# Designing a minibinder against a cupin domain

The binder covered a surface made mostly of loops, where aromatic side chains lay among polar groups, on a cupin type-1 domain-containing protein from leotiomyceta.

Target sequence: MYSITMPPAVSPPERYLIKKSTPYVPNSPFPVLIYRSALPPNPDVKSTCETIVPNNWLNGGVFSHYPAHHFHSVTNECYAIFKGHSQLLLGRGPLDPESADDTLVELRARDVIVIPAGVAHCNIKSSEDYGYVGLYPKGSPHYDNNFCKADTEETLEKTKNARAVPIPDSDPIYGLGGILVDIWKEAGSSR

Starting sequence of the 63-residue helical binder: MDAYELMKRFSGNREFNELVDAIFEHSFEDEEAFRKLREFLKKETGETFSREQLEKFFDELAQ

This is the structural model for those sequences.
Amino acid sequence: MYSITMPPAVSPPERYLIKKSTPYVPNSPFPVLIYRSALPPNPDVKSTCETIVPNNWLNGGVFSHYPAHHFHSVTNECYAIFKGHSQLLLGRGPLDPESADDTLVELRARDVIVIPAGVAHCNIKSSEDYGYVGLYPKGSPHYDNNFCKADTEETLEKTKNARAVPIPDSDPIYGLGGILVDIWKEAGSSR
Amino acid sequence: MDAYELMKRFSGNREFNELVDAIFEHSFEDEEAFRKLREFLKKETGETFSREQLEKFFDELAQ
């Protein structure tokens, strides 16, 4: 059966470059990418996975509001929002000073965000019904949780790990060789 | 053992991460996640953690 589906949004994803490390947070030379309204209308867990898993980003669970600042040092992460809305803080941990330049992004149902390994994130406020599928590139190890409070030596080690995570060959929305791959390869070549 | 040492030891462990995530997601109200976490830590470290000790650990992680 063919369903009548529109192609993924033709707009390029929004990019948020959070390159500068803090003493507690690696961050990344690769931008965070937000694909607005990229899921089919009225998404749920099943239709969300049907959209993204064929692009080799595998379902790692269903999650909700997560207030603890954290980053993963061994894998990239994709949130696919199927319900509600949230505000996400990117790029710093709880021991880093607040700044007027903080990167705050709003996410709503149908949005997809890709967070590079090393980029700290947490939910600041969310609707009661907020829910997302967390997806990870095929072949990635199970994620680690780093809460942005390690000492300098451990934080440097986690930074090396995050920088060693390979660029996926597939974009969660556009598939093999999609726009994520081009963007991140260009960012990686500019040392 | 403090929150730092727990995370350093178990941060890549799937069972531990799922329990930690459940506790944060449910605003520390997931009684089953706390019970399972206590059991996991007893099995892996030999230490018994009270609910109050674990809540303090998670508060310290998030502040």

All structures and effects on binding were computed rather than measured, and may be mistaken. Each mutant was compared with the parent sequence, meaning the best design so far, and only replacements that improved on it were kept.

## Leucine 61 to isoleucine

Leu61, in the binder's fourth helix, rested against target Phe147. With isoleucine there, predicted binding was about the same. Ile61 still touched the ring and added a backbone hydrogen bond to target Lys149, suggesting that either aliphatic shape fitted.

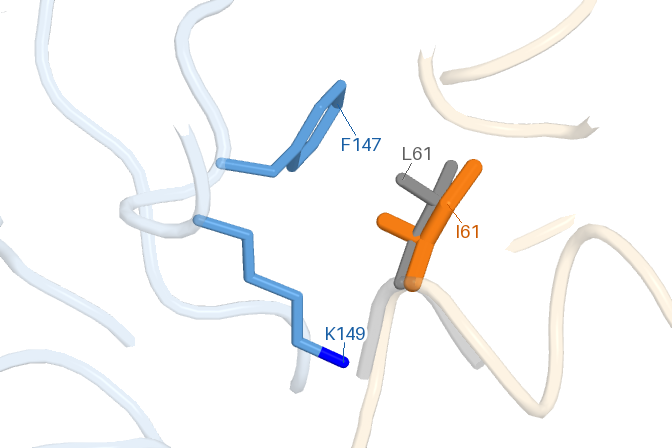
Leucine 61 to isoleucine beside Phe147 and Lys149, with the old side chain gray, the new one orange and target residues blue. These views use one predicted model apiece and draw its polar contacts as dashes; some don't hold up in repeat predictions, and the text doesn't count them.

## Aspartate 21 to glutamate

Asp21, in the binder's second helix, lay against target Tyr66 and hydrogen-bonded to Tyr66, Tyr143 and Asn145. Glutamate was expected to reduce affinity greatly. Of those bonds, only the one to Tyr143 survived, and binder Phe24 lost contact with target Phe147. The extra methylene probably pushed the carboxylate out of register with its partners.

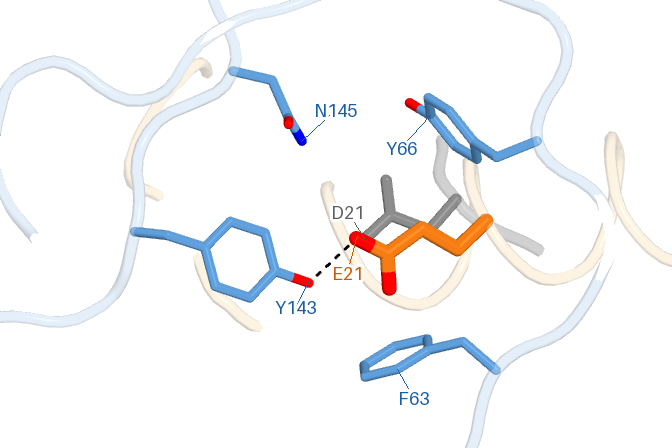
Aspartate 21 to glutamate, with target Phe63, Tyr66, Tyr143 and Asn145.

## Serine 11 to tyrosine and asparagine 17 to threonine

Ser11, in a binder loop, paired backbone to backbone with target Asn145. Asn17, in the second helix, hydrogen-bonded to target His142, Asn145 and the Tyr143 backbone. The double mutant was a far poorer predicted binder. It could not be placed reliably on the target; added bulk or lost hydrogen bonds may have been responsible.

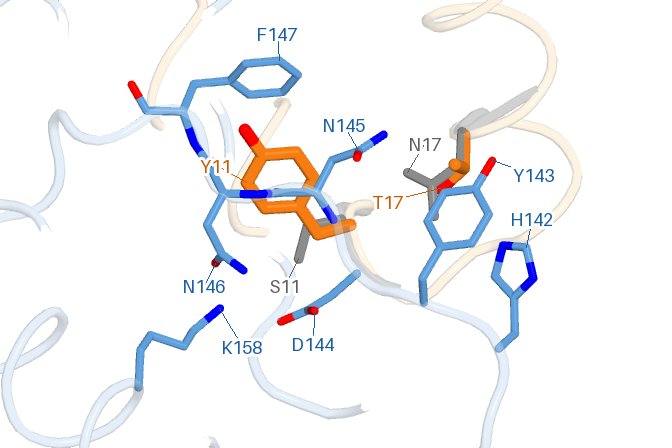
Serine 11 to tyrosine and asparagine 17 to threonine, laid onto the parent's pose near target His142, Tyr143 and Asn145.

## Lysine 8 to leucine

Lys8, in the binder's first helix, only grazed target Glu154. Leucine was predicted to weaken binding. It settled against Glu154, but a hydrocarbon was probably a less suitable neighbor for that carboxylate than a positive charge.

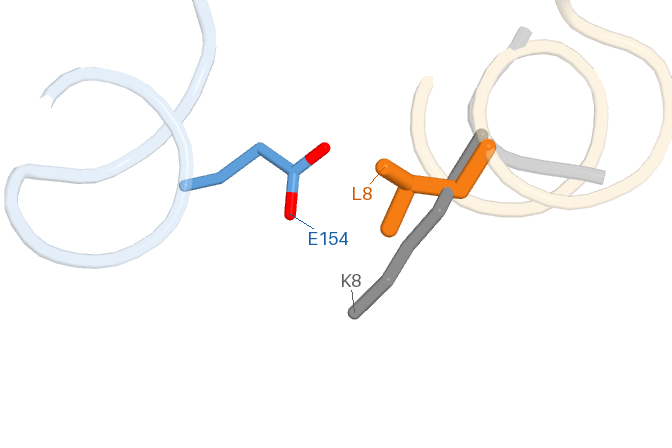
Lysine 8 to leucine, with target Glu154.

## Leucine 61 to alanine and glutamine 63 to serine

Binder Leu61 touched target Phe147, while the terminal Gln63 hydrogen-bonded through its backbone to target Lys149. Replacing both left predicted binding essentially unchanged. Ser63 kept the bond, but Ala61 hardly reached Phe147. Elsewhere, binder Asn17 lost its bond to target Asn145, while binder Lys8 gained a salt bridge to target Glu154, so gains and losses may have balanced.

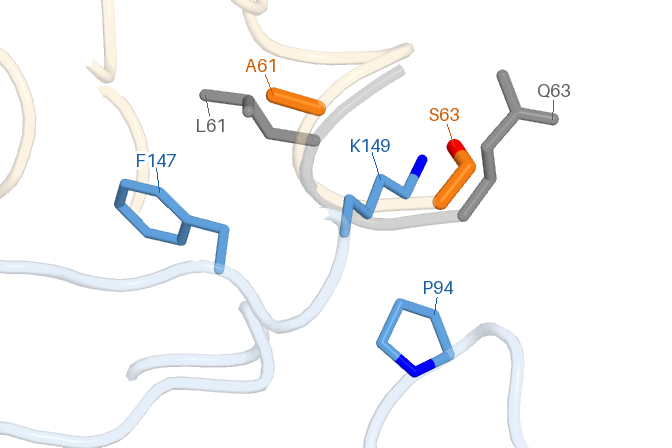
Leucine 61 to alanine and glutamine 63 to serine, with target Pro94, Phe147 and Lys149.

## Arginine 14 to glutamine

Arg14, in the binder's second helix, leaned on target His142. The glutamine mutant was comparable by the score. Gln14 preserved that contact, which suggested that a positive charge was dispensable here.

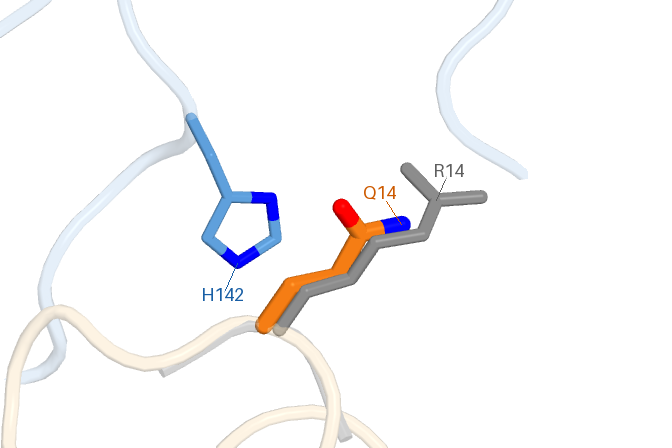
Arginine 14 to glutamine, with target His142.

## Leucine 61 to tryptophan

Binder Leu61, the neighbor of target Phe147, was exchanged for a large aromatic residue. Predicted binding was weaker. Trp61 contacted both Phe147 and Lys149, but binder Gln63 lost its backbone bond to Lys149. Since smaller residues had been tolerated, the indole probably crowded the binder's terminus.

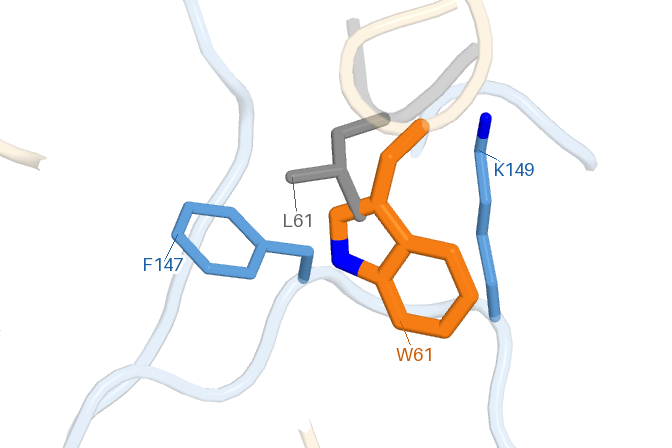
Leucine 61 to tryptophan, with target Phe147 and Lys149.

## Phenylalanine 24 to leucine

Phe24, in the binder's second helix, nestled among target Tyr66, Ala68 and Phe147. Leucine made a poorer predicted binder. It touched the aromatic residues but no longer Ala68, and binder Gln63 lost its bond to target Lys149. The broader phenyl ring seemed to fill this site better.

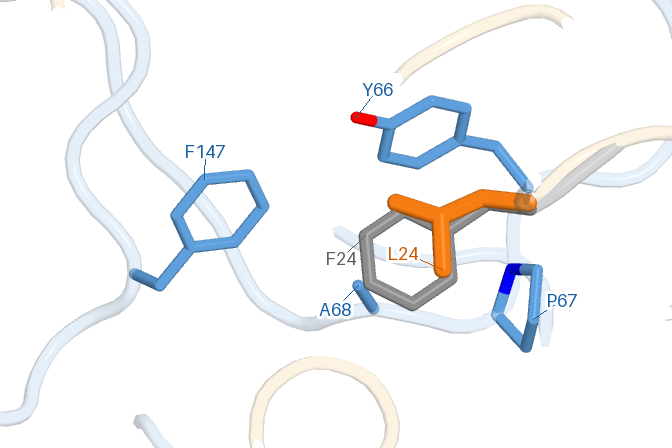
Phenylalanine 24 to leucine, with target Tyr66, Pro67, Ala68 and Phe147.

## Aspartate 21 to tyrosine

Tyrosine took the place of binder Asp21, the hydrogen-bonding partner of target Tyr66, Tyr143 and Asn145. This replacement was predicted to weaken binding severely. No dependable bound structure emerged, plausibly because the ring was too large for the site.

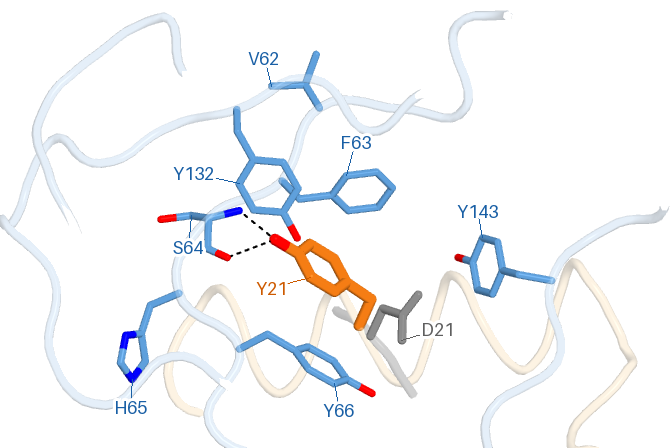
Aspartate 21 to tyrosine, with target residues including Phe63, Tyr66 and Tyr143.

## Arginine 14 to serine

Binder Arg14, which lay against target His142, was shortened to serine. The change was expected to reduce affinity. Ser14 still touched His142, but binder Asn17 lost its hydrogen bond to that histidine. A longer side chain, whether arginine or glutamine, may have helped to position the ring.

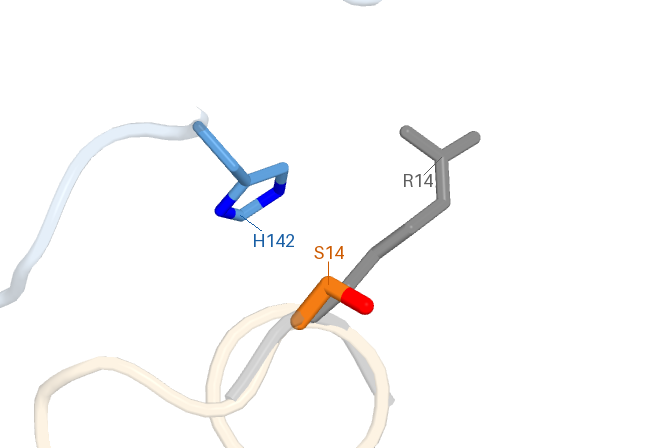
Arginine 14 to serine, with target His142.

## Aspartate 21 to valine

Valine removed the binder carboxylate that bonded to target Tyr66, Tyr143 and Asn145. The mutant was inferior by the score. Val21 contacted target Phe63 and Tyr66 but made none of the original hydrogen bonds. Its compactness may explain why it cost less than glutamate or tyrosine.

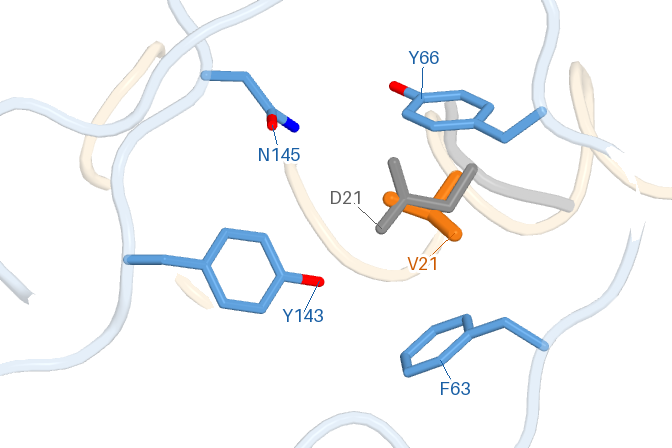
Aspartate 21 to valine, with target Phe63, Tyr66, Tyr143 and Asn145.

## Glutamate 25 to glutamine

Glu25, in the binder's second helix, rested on target Phe63. Glutamine was expected to enhance affinity. Gln25 kept that contact, reached target Tyr66 and hydrogen-bonded to the backbone of Ser64. A neutral amide, able to both donate and accept hydrogen bonds, probably suited this aromatic patch better than a charge. This mutant became the parent sequence.

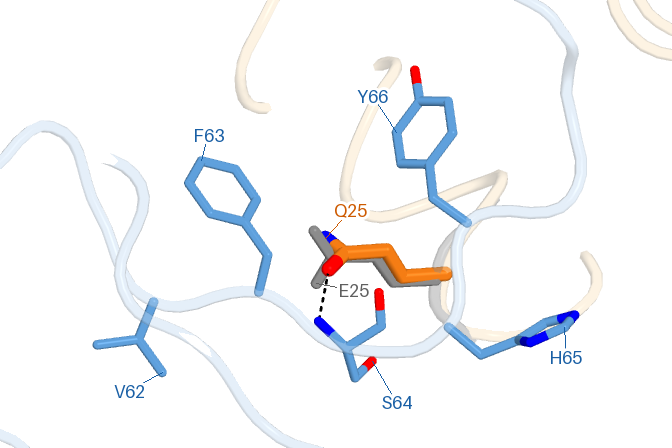
Glutamate 25 to glutamine, with target residues including Phe63, Ser64 and Tyr66.

## Tyrosine 4 to lysine and histidine 26 to glycine

In the new parent, Tyr4 of the first helix touched target Ala150 and hydrogen-bonded to Glu154, whereas His26 of the second helix had no lasting target contact. With both replaced, predicted binding was stronger. Lys4 merely brushed target Asp151, and Gly26 made no stable contact. Attraction between lysine and nearby acidic residues was possible, but the contacts did not explain the gain, and neither replacement was tested alone. Both were carried forward.

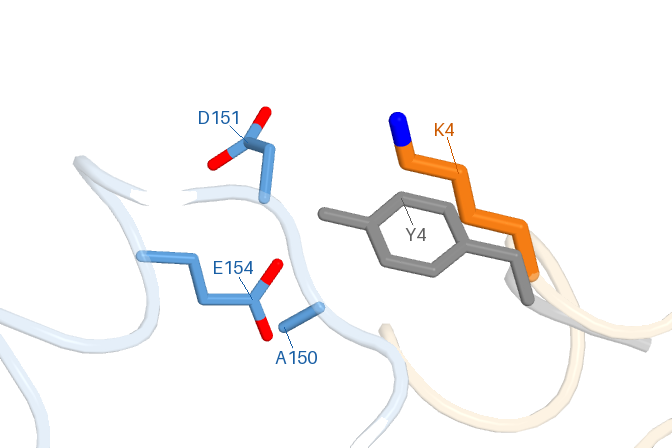
Tyrosine 4 to lysine, with target Ala150, Asp151 and Glu154.

## Methionine 7 to serine and aspartate 21 to tyrosine

Met7, in the binder's first helix, lay against target Asn145 and Phe147, and binder Asp21 still bonded to target Tyr66, Tyr143 and Asn145. This mutant was far inferior by the score. Ser7 retained only Phe147, while Tyr21 touched target Phe63 and Tyr66 without the aspartate's bonds. Binder Phe24 and Gln25 also lost contacts. Given its earlier effect alone, tyrosine probably accounted for much of the decline.

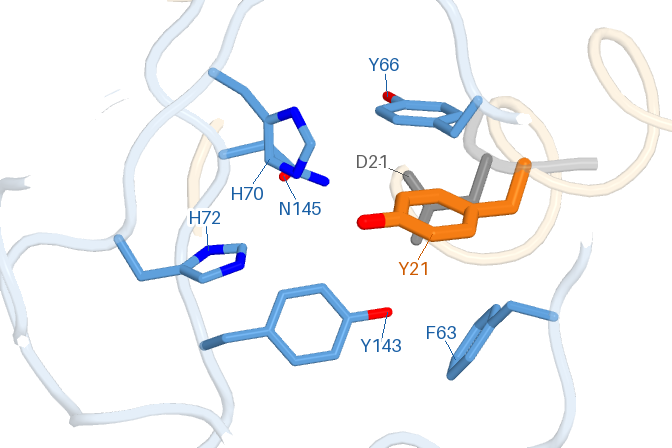
Aspartate 21 to tyrosine, with target residues including Phe63, Tyr66, Tyr143 and Asn145.

## Aspartate 59 to arginine

Asp59, in the binder's fourth helix, made only marginal contact with target Lys149. Arginine was predicted to strengthen binding. Arg59 had no persistent target partner, but binder Leu61 gained a backbone bond to Lys149 and binder Ala62 met target Ala68, while binder Met7 left target Asn145. The benefit may have come indirectly, through a small shift of the fourth helix. The replacement joined the parent sequence.

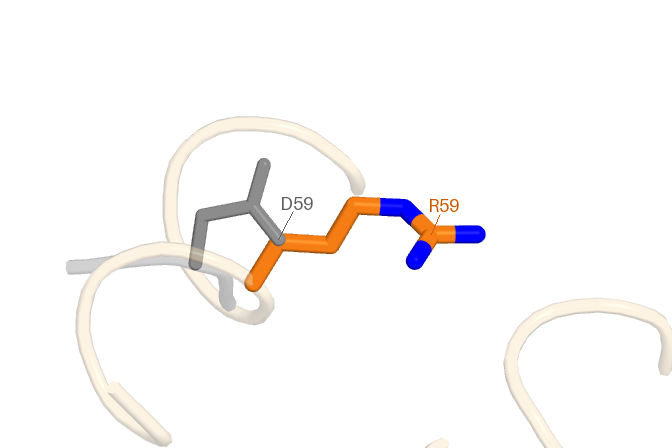
Aspartate 59 to arginine, with no target residue near enough to be drawn.

## Asparagine 17 to lysine and valine 20 to leucine

In the binder's second helix, Asn17 hydrogen-bonded to target His142 and the Tyr143 backbone, while Val20 scarcely reached target Phe147. Predicted binding of the double mutant was much weaker. Its position on the target was uncertain, so the cause remained open, although both larger side chains could have crowded the interface.

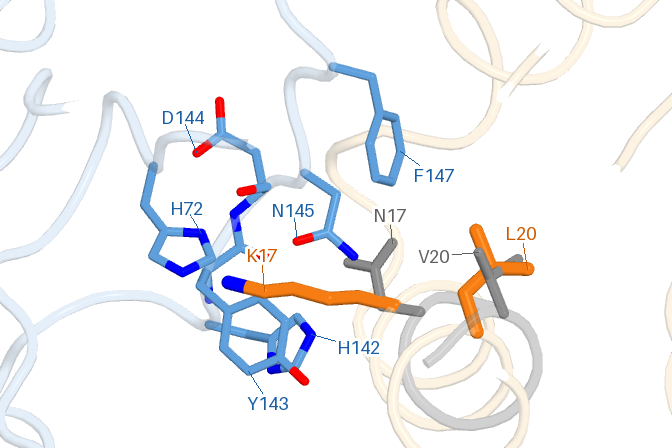
Asparagine 17 to lysine and valine 20 to leucine, laid onto the parent's pose near target His142, Tyr143, Asn145 and Phe147.

## The final design

The best design combined tyrosine 4 to lysine, glutamate 25 to glutamine, histidine 26 to glycine and aspartate 59 to arginine. It was a far better predicted binder than the starting design, and its interface was modelled with confidence.

Final sequence: MDAKELMKRFSGNREFNELVDAIFQGSFEDEEAFRKLREFLKKETGETFSREQLEKFFRELAQ

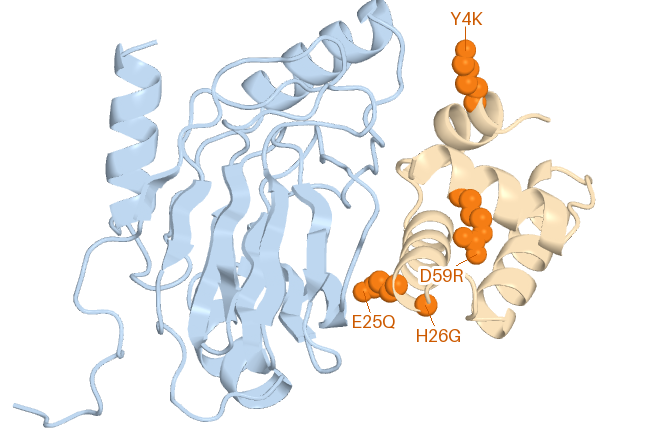
The final complex, with the target pale blue, the binder pale orange and side chains that differ from the start as orange spheres.

## What the target wanted from a binder

The predictions favored an interface carried by the binder's second helix: a short carboxylate at position 21 for target Tyr66, Tyr143 and Asn145, an aromatic ring at 24, and a neutral amide at 25. Binder position 14 suited a long polar residue. Asn17 appeared worth keeping, although it was never replaced alone.

Around this center, binder Met7 and Leu61 covered target Phe147, while the backbones of Ser11 and the binder's last residues bonded to target Asn145 and Lys149, respectively. The predictions also favored lysine at binder position 8, arginine at 59, and Lys4 together with Gly26, and they tolerated small or medium aliphatic residues at 61. They argued against leucine at 8 or 24, serine at 14, tryptophan at 61 and, most clearly, a larger side chain in place of Asp21.